Student: The target is a DUF1127 domain-containing protein from Roseobacteraceae: MAQALNATTQTLGFADRFAEFRKNLADRWARYRVYQETLAELSHLDDRDLLDLGMSRSQIRQVALEAAYGN

The starting binder is a nanobody: QVQLVESGGGLVRPGGSLRLSCAASGSDPIALVMGWYRQAPGKQRELVARINVLGTPDYADSVKGRFTISRDNAKNAVYLQMNSLKPEDTAVYYCNAIDLRYGRNEYWGQGTQVTVSS

How does it sit on the target?

Tutor: Its three binding loops, the CDRs, meet two helical stretches and the residues between them. In CDR1, D28 and I30 reach the target's C-terminal end, L32 touches target T38, and V33 rests on target L53. In CDR2, R50 and N52 hydrogen-bond to the target backbone, T56 bonds to target Q59, and V53 and L54 lie against the helix around target V63. Framework N73 bonds to target E66. In CDR3, I98 meets target L53, and L100 covers target E41 and L42.

Numbering is sequential along each chain, with no antibody scheme, and residues are the binder's unless I say target. Every structure and every effect on binding here comes from computation, with nothing measured.

Student: With that as the baseline, what do L32Y and V53K do?

Tutor: The predicted effect is strongly negative. L32 touches target T38, and V53 lies against target V63 and E66, but the variant cannot be placed reliably. Tyrosine may be too bulky, or lysine may bring charge into a partly nonpolar contact. Either could be responsible.

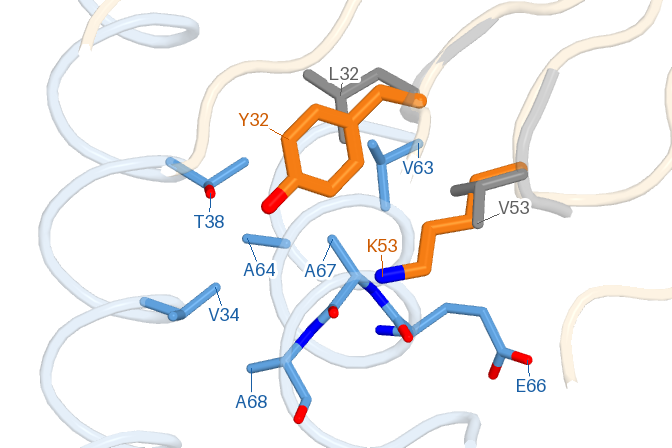
L32Y and V53K laid onto the baseline pose near target T38, V63 and E66, with old side chains gray, new ones orange and target residues blue. Dashes in these pictures mark polar contacts in a single prediction; the text counts only contacts that most of the models share.

Student: What about R50K with L54F?

Tutor: They are predicted to weaken binding. R50 bonds to the backbone of target L51 and D52, while L54 contacts target Q59, Q62 and V63. Lysine lacks arginine's spread of hydrogen-bond donors, and phenylalanine needs more room than leucine. These are possible reasons only, since the variant's pose is uncertain.

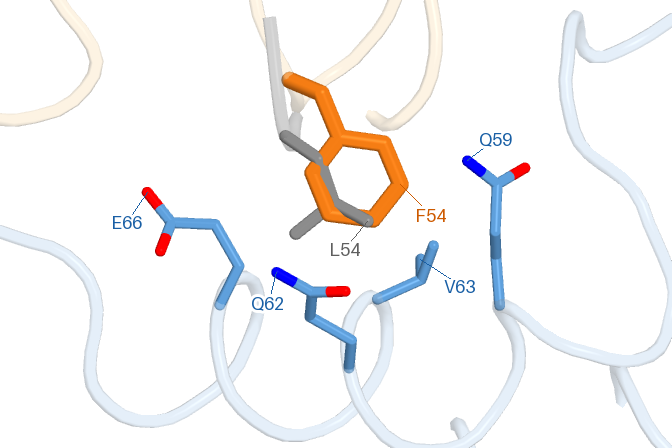
L54F beside target Q59, Q62, V63 and E66.

Student: And N52D with L54M?

Tutor: The modelled interface deteriorates, leaving no dependable pose. N52 bonds to the backbone of target G54. If it donates that hydrogen bond, aspartate could not replace it. Flexible methionine might also fit the helix less snugly than leucine.

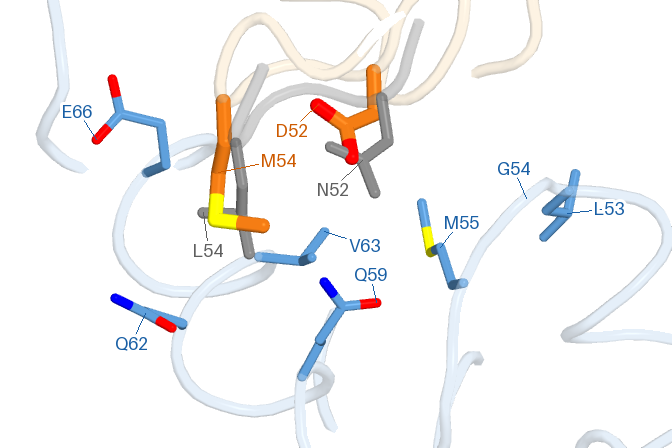
N52D and L54M near target G54, Q59, Q62 and V63.

Student: How does V33F fare alone?

Tutor: Its predicted effect is negative. V33 makes a compact hydrophobic contact with target L53. With phenylalanine the binder has no clear placement, which suggests that the ring is too large here.

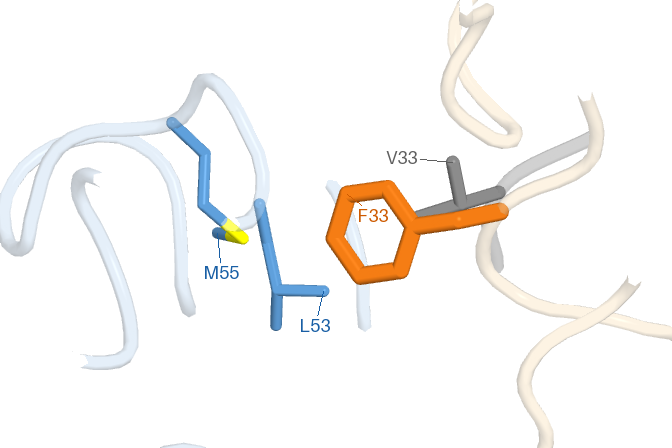
V33F beside target L53 and M55.

Student: What happens with I30A and L54N?

Tutor: Binding is expected to weaken. Alanine removes most of the side chain that meets target G70 and N71, and asparagine puts a polar amide where leucine covers target V63. Both plausibly cost nonpolar contact, though the new pose is too uncertain to tell.

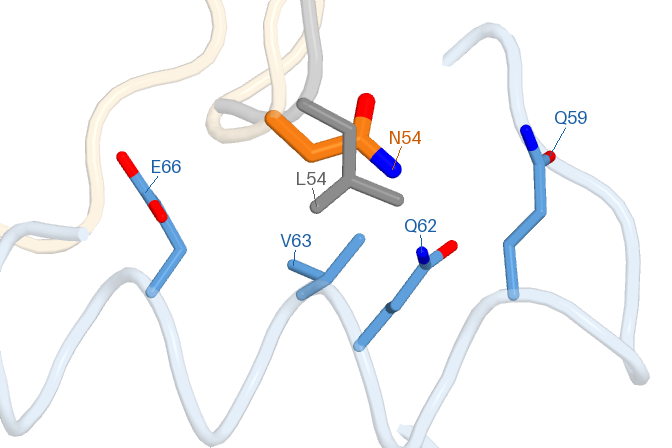
L54N near target Q59, Q62, V63 and E66.

Student: What about A31P?

Tutor: The modelled interface improves, and this variant becomes the baseline. Neither alanine nor proline holds a consistent target contact, but the neighbours change. D28 gains a salt bridge with target R31, and P29 settles against target V34 and A67, while I30 loses target G70. Proline restricts the backbone, so it may help by shaping CDR1.

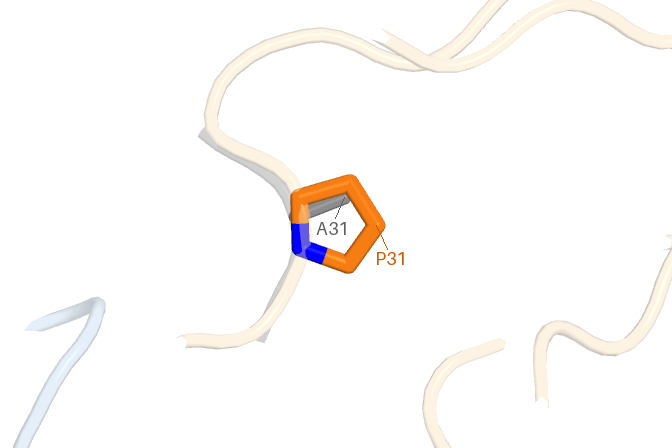
A31P, with no target residue close enough to be drawn.

Student: How do I98F and R104H compare with that?

Tutor: Their predicted effect is negative. F98 keeps isoleucine's contact with target L53, while position 104 goes from grazing that residue to grazing target E41 and L45. Elsewhere, I30 loses contact with target A67. The larger ring might disturb the binder's seating, but the two edits cannot be separated.

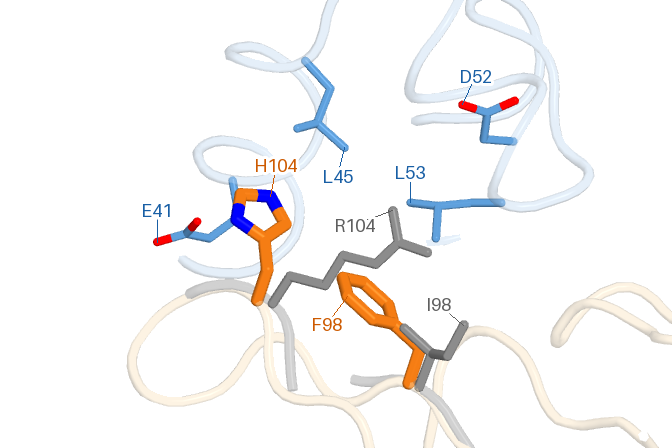
I98F and R104H among target E41, L45, D52 and L53.

Student: And V33I?

Tutor: Predicted binding is essentially unchanged, so the baseline stays. Isoleucine meets target L53 as valine does. I30 gains a backbone hydrogen bond with target A67, while L32 loses target T38 and L42, perhaps an even trade. Position 33 seems to accept one extra carbon more readily than a ring.

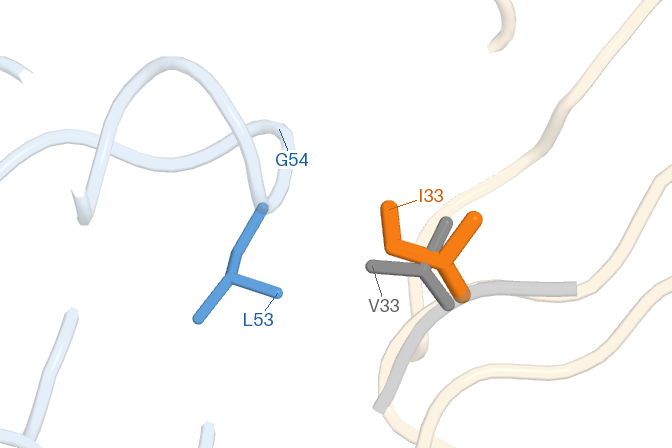
V33I beside target L53 and G54.

Student: What do L32Y and G103I do together?

Tutor: The modelled interface deteriorates sharply, and no reliable pose emerges. In the baseline, L32 contacts target T38 and L42, and G103 skims target E41. Both variants containing L32Y fare very badly, which casts suspicion on tyrosine, although replacing flexible glycine could also strain CDR3.

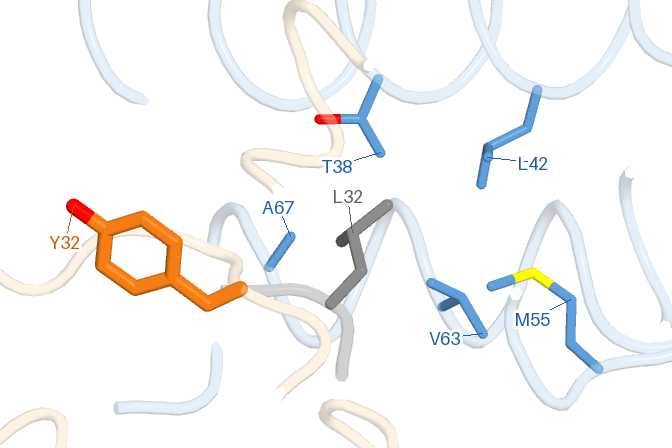
L32Y among target T38, L42, M55, V63 and A67.

Student: What about I30P with V53I?

Tutor: The predicted effect is neutral, and neither edit is kept. Proline only brushes target A67, where I30 makes a fuller contact. I53 retains target V63 and E66 and adds A67, while R104 settles onto target L53. Gains and losses may cancel.

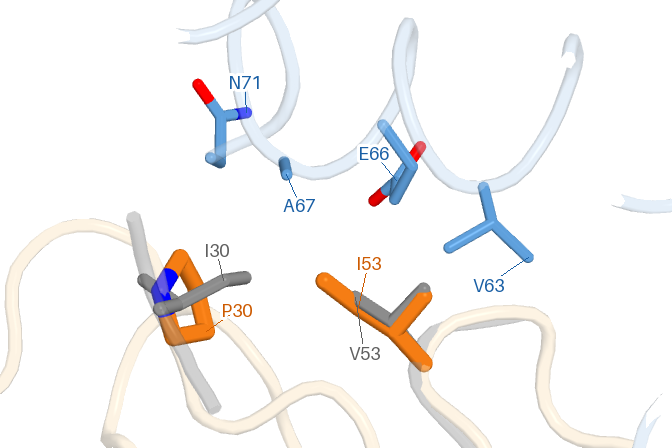
I30P and V53I near target V63, E66, A67 and N71.

Student: And L54H by itself?

Tutor: It is predicted to weaken binding greatly. Leucine lies across target Q59, Q62 and V63, whereas the histidine variant has no trustworthy placement. This single edit shows that position 54 matters. A flat, polar ring probably suits the valine and the glutamines' carbon stems poorly.

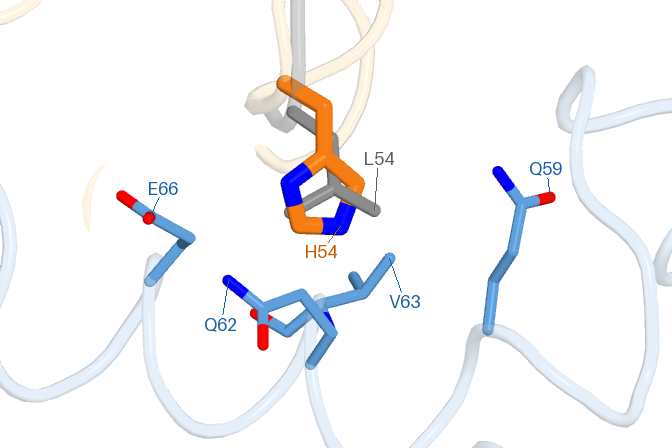
L54H beside target Q59, Q62, V63 and E66.

Student: How about L100F with R104F?

Tutor: The modelled interface deteriorates. L100 touches target E41 and L42, but F100 keeps only the glutamate. F104, like arginine, hardly reaches target L53. Losing the leucine-to-leucine contact may be the cost, as a larger hydrophobic residue need not fit better.

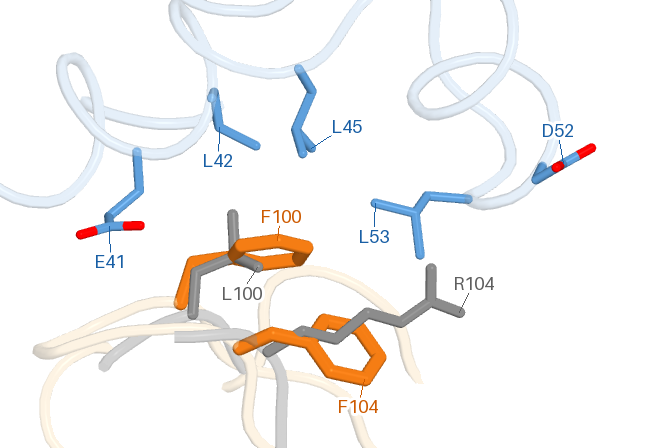
L100F and R104F near target E41, L42 and L53.

Student: What comes of N52Q and Y102D?

Tutor: They are predicted to strengthen binding, and both enter the baseline. Glutamine keeps an amide and the bond to the backbone of target G54. Y102 has no consistent contact, while D102 sits near target E41, a normally unfavorable meeting of like charges. I30 gains a backbone bond with target A67, and L32 loses target T38. These mixed changes do not clearly explain the gain.

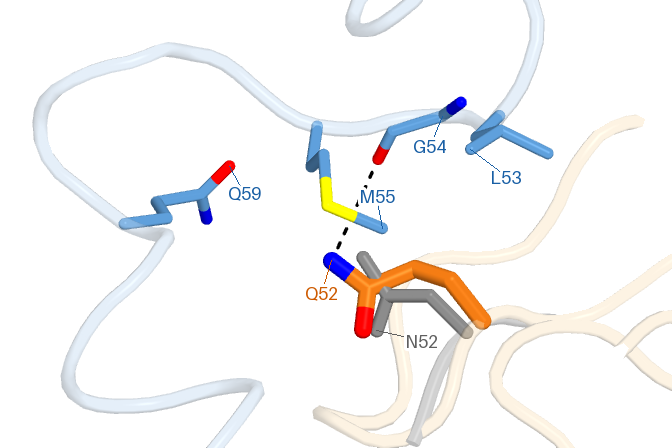
N52Q beside target L53, G54, M55 and Q59.

Student: What about I30V with L54I?

Tutor: The predicted effect is negative, and large. V30 still touches target A67 but loses the backbone bond to it and the contact with target N71. I54 keeps target Q62 and V63 but loses E66, which leucine now reaches. Even conservative edits can apparently spoil a fit that depends on length and branching.

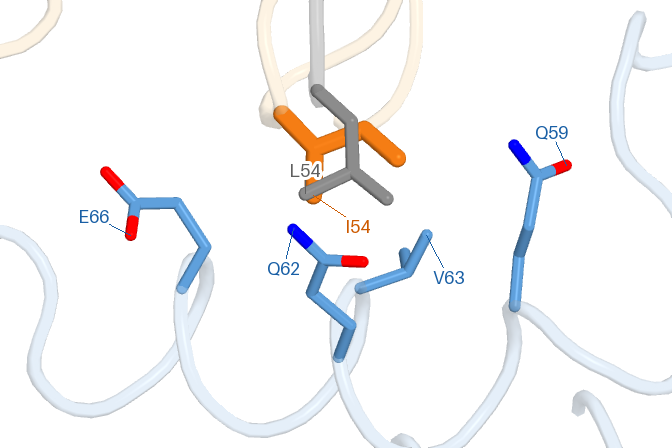
L54I beside target Q59, Q62, V63 and E66.

Student: And I98L?

Tutor: Binding is predicted to weaken. Both residues contact target L53, and D102 is no longer close to the like charge of target E41, so the contacts do not explain it. Isoleucine's branching near the backbone may simply fit better.

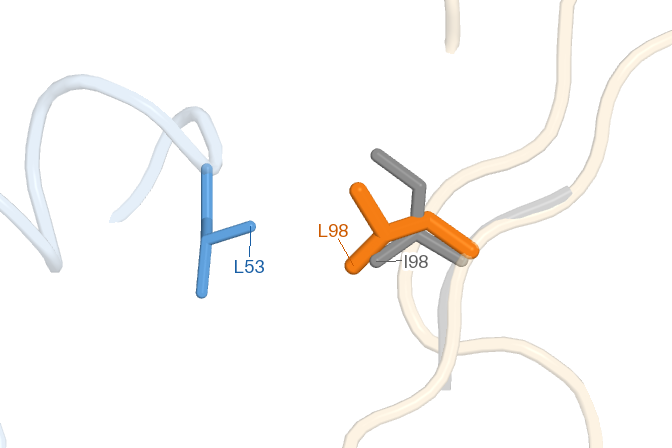
I98L beside target L53.

Student: What does I30M do?

Tutor: The modelled interface deteriorates. Methionine touches target A67 and G70, but gives up isoleucine's contact with target N71 and its backbone bond to target A67. A side chain can influence where its own backbone sits, which may be what matters here.

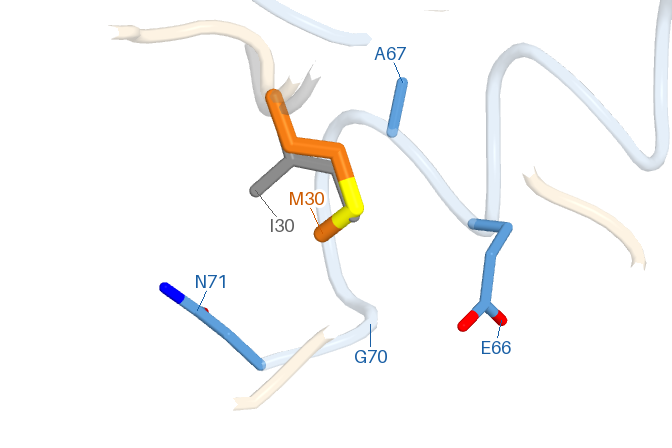
I30M near target E66, A67, G70 and N71.

Student: How do L32I and L54H fare?

Tutor: They are expected to weaken binding substantially. L32 lightly touches target T38, L42, V63 and A67, whereas I32 rests against target L53 and V63. H54 keeps target Q62 and E66 but loses V63. Although Q52 gains a bond to the backbone of target L53, P29 loses target A67, and I30 loses its backbone bond and target N71. Given its effect alone, L54H could account for much of this.

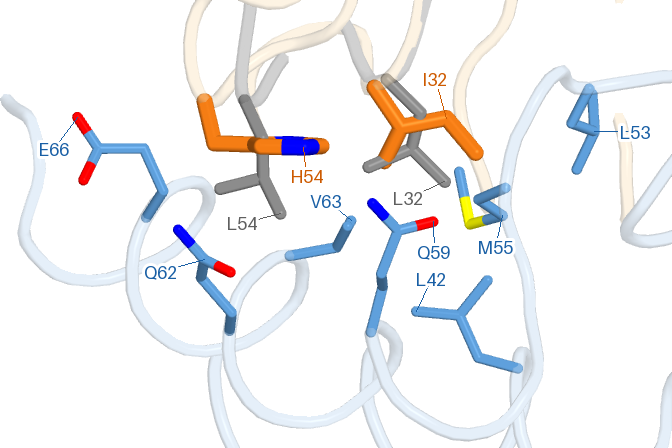
L32I and L54H among target L42, L53, Q62, V63 and E66.

Student: What about I30V with V53F?

Tutor: The predicted effect is negative. V30 again loses the backbone bond and target N71, while F53 adds target A67 to valine's contacts. The pose shifts: L32 meets target L53, and L100 and R101 reach target T38, but D28 loses its salt bridge and P29 leaves target V34 and A67. The ring may displace CDR1, though I30V could contribute.

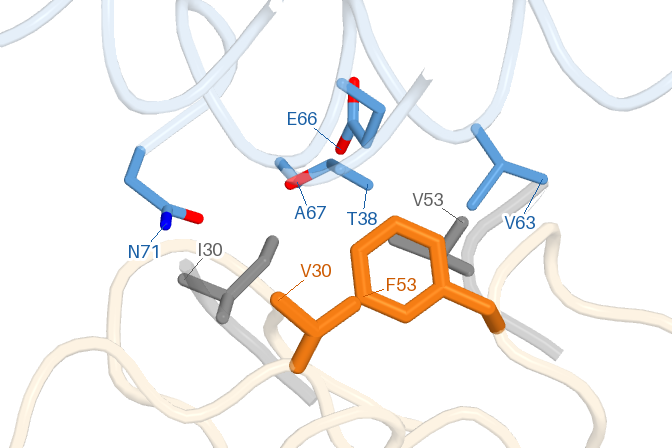
I30V and V53F near target V63, E66, A67 and N71.

Student: And P29G with R101H?

Tutor: The modelled interface improves, and both edits are kept. P29 contacts target V34 and A67, whereas glycine only grazes its surroundings. H101 takes up target V34, where arginine has no stable contact. I30 adds target E66 and G70, and D102 trades its closeness to target E41 for a backbone hydrogen bond to target E37. D28 loses its salt bridge. Glycine may let CDR1 resettle while histidine engages the helix, but neither edit can be credited alone.

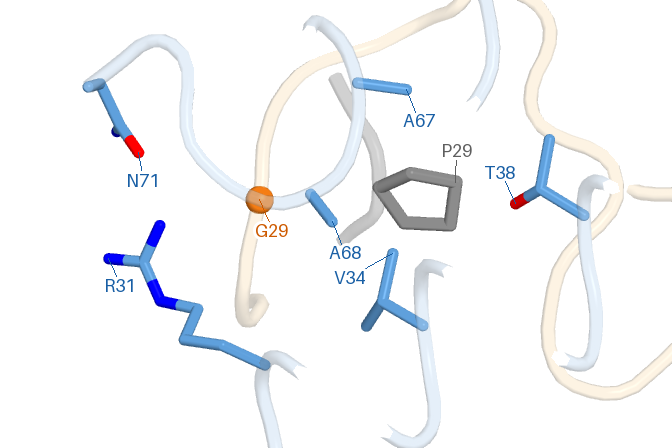
P29G near target R31, V34, A67, A68 and N71.

Student: Which design comes out best overall?

Tutor: The one carrying P29G, A31P, N52Q, R101H and Y102D. Its interface is confidently modelled, and its predicted binding is far better than the start's. Its sequence is: QVQLVESGGGLVRPGGSLRLSCAASGSDGIPLVMGWYRQAPGKQRELVARIQVLGTPDYADSVKGRFTISRDNAKNAVYLQMNSLKPEDTAVYYCNAIDLHDGRNEYWGQGTQVTVSS

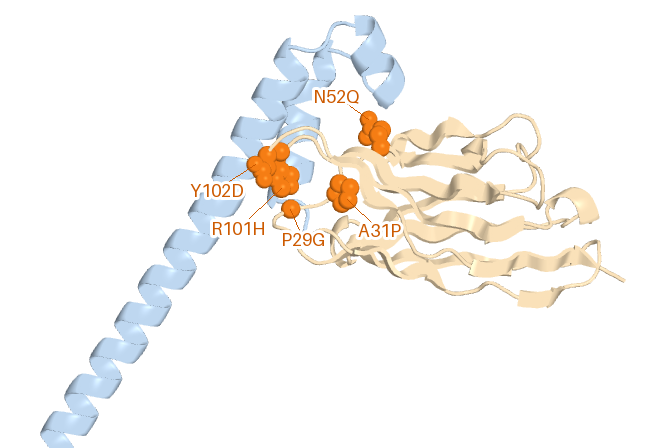
The whole final complex, with the target pale blue, the binder pale orange and side chains that differ from the start as orange spheres.

Student: So what does this target want from a binder?

Tutor: The predictions favor aliphatic side chains of well-matched shape: I30 against target A67 and the chain's end, L32 against target T38, L42 and V63, V33 and I98 on target L53, V53 and L54 around target V63 and E66, and L100 on target E41 and L42. Around them are hydrogen bonds from R50 and Q52 to the target backbone, and from N73 to target E66.

The gains come with that hydrophobic core intact: proline at 31, glutamine at 52 paired with aspartate at 102, and glycine at 29 paired with histidine at 101. Isoleucine appears tolerated at 33, and perhaps at 53. Single edits argue against methionine at 30, phenylalanine at 33, leucine at 98 and especially histidine at 54. More broadly, the predictions favor keeping aromatic rings out of the core, since every variant with one there fares worse, though most also carry a second edit.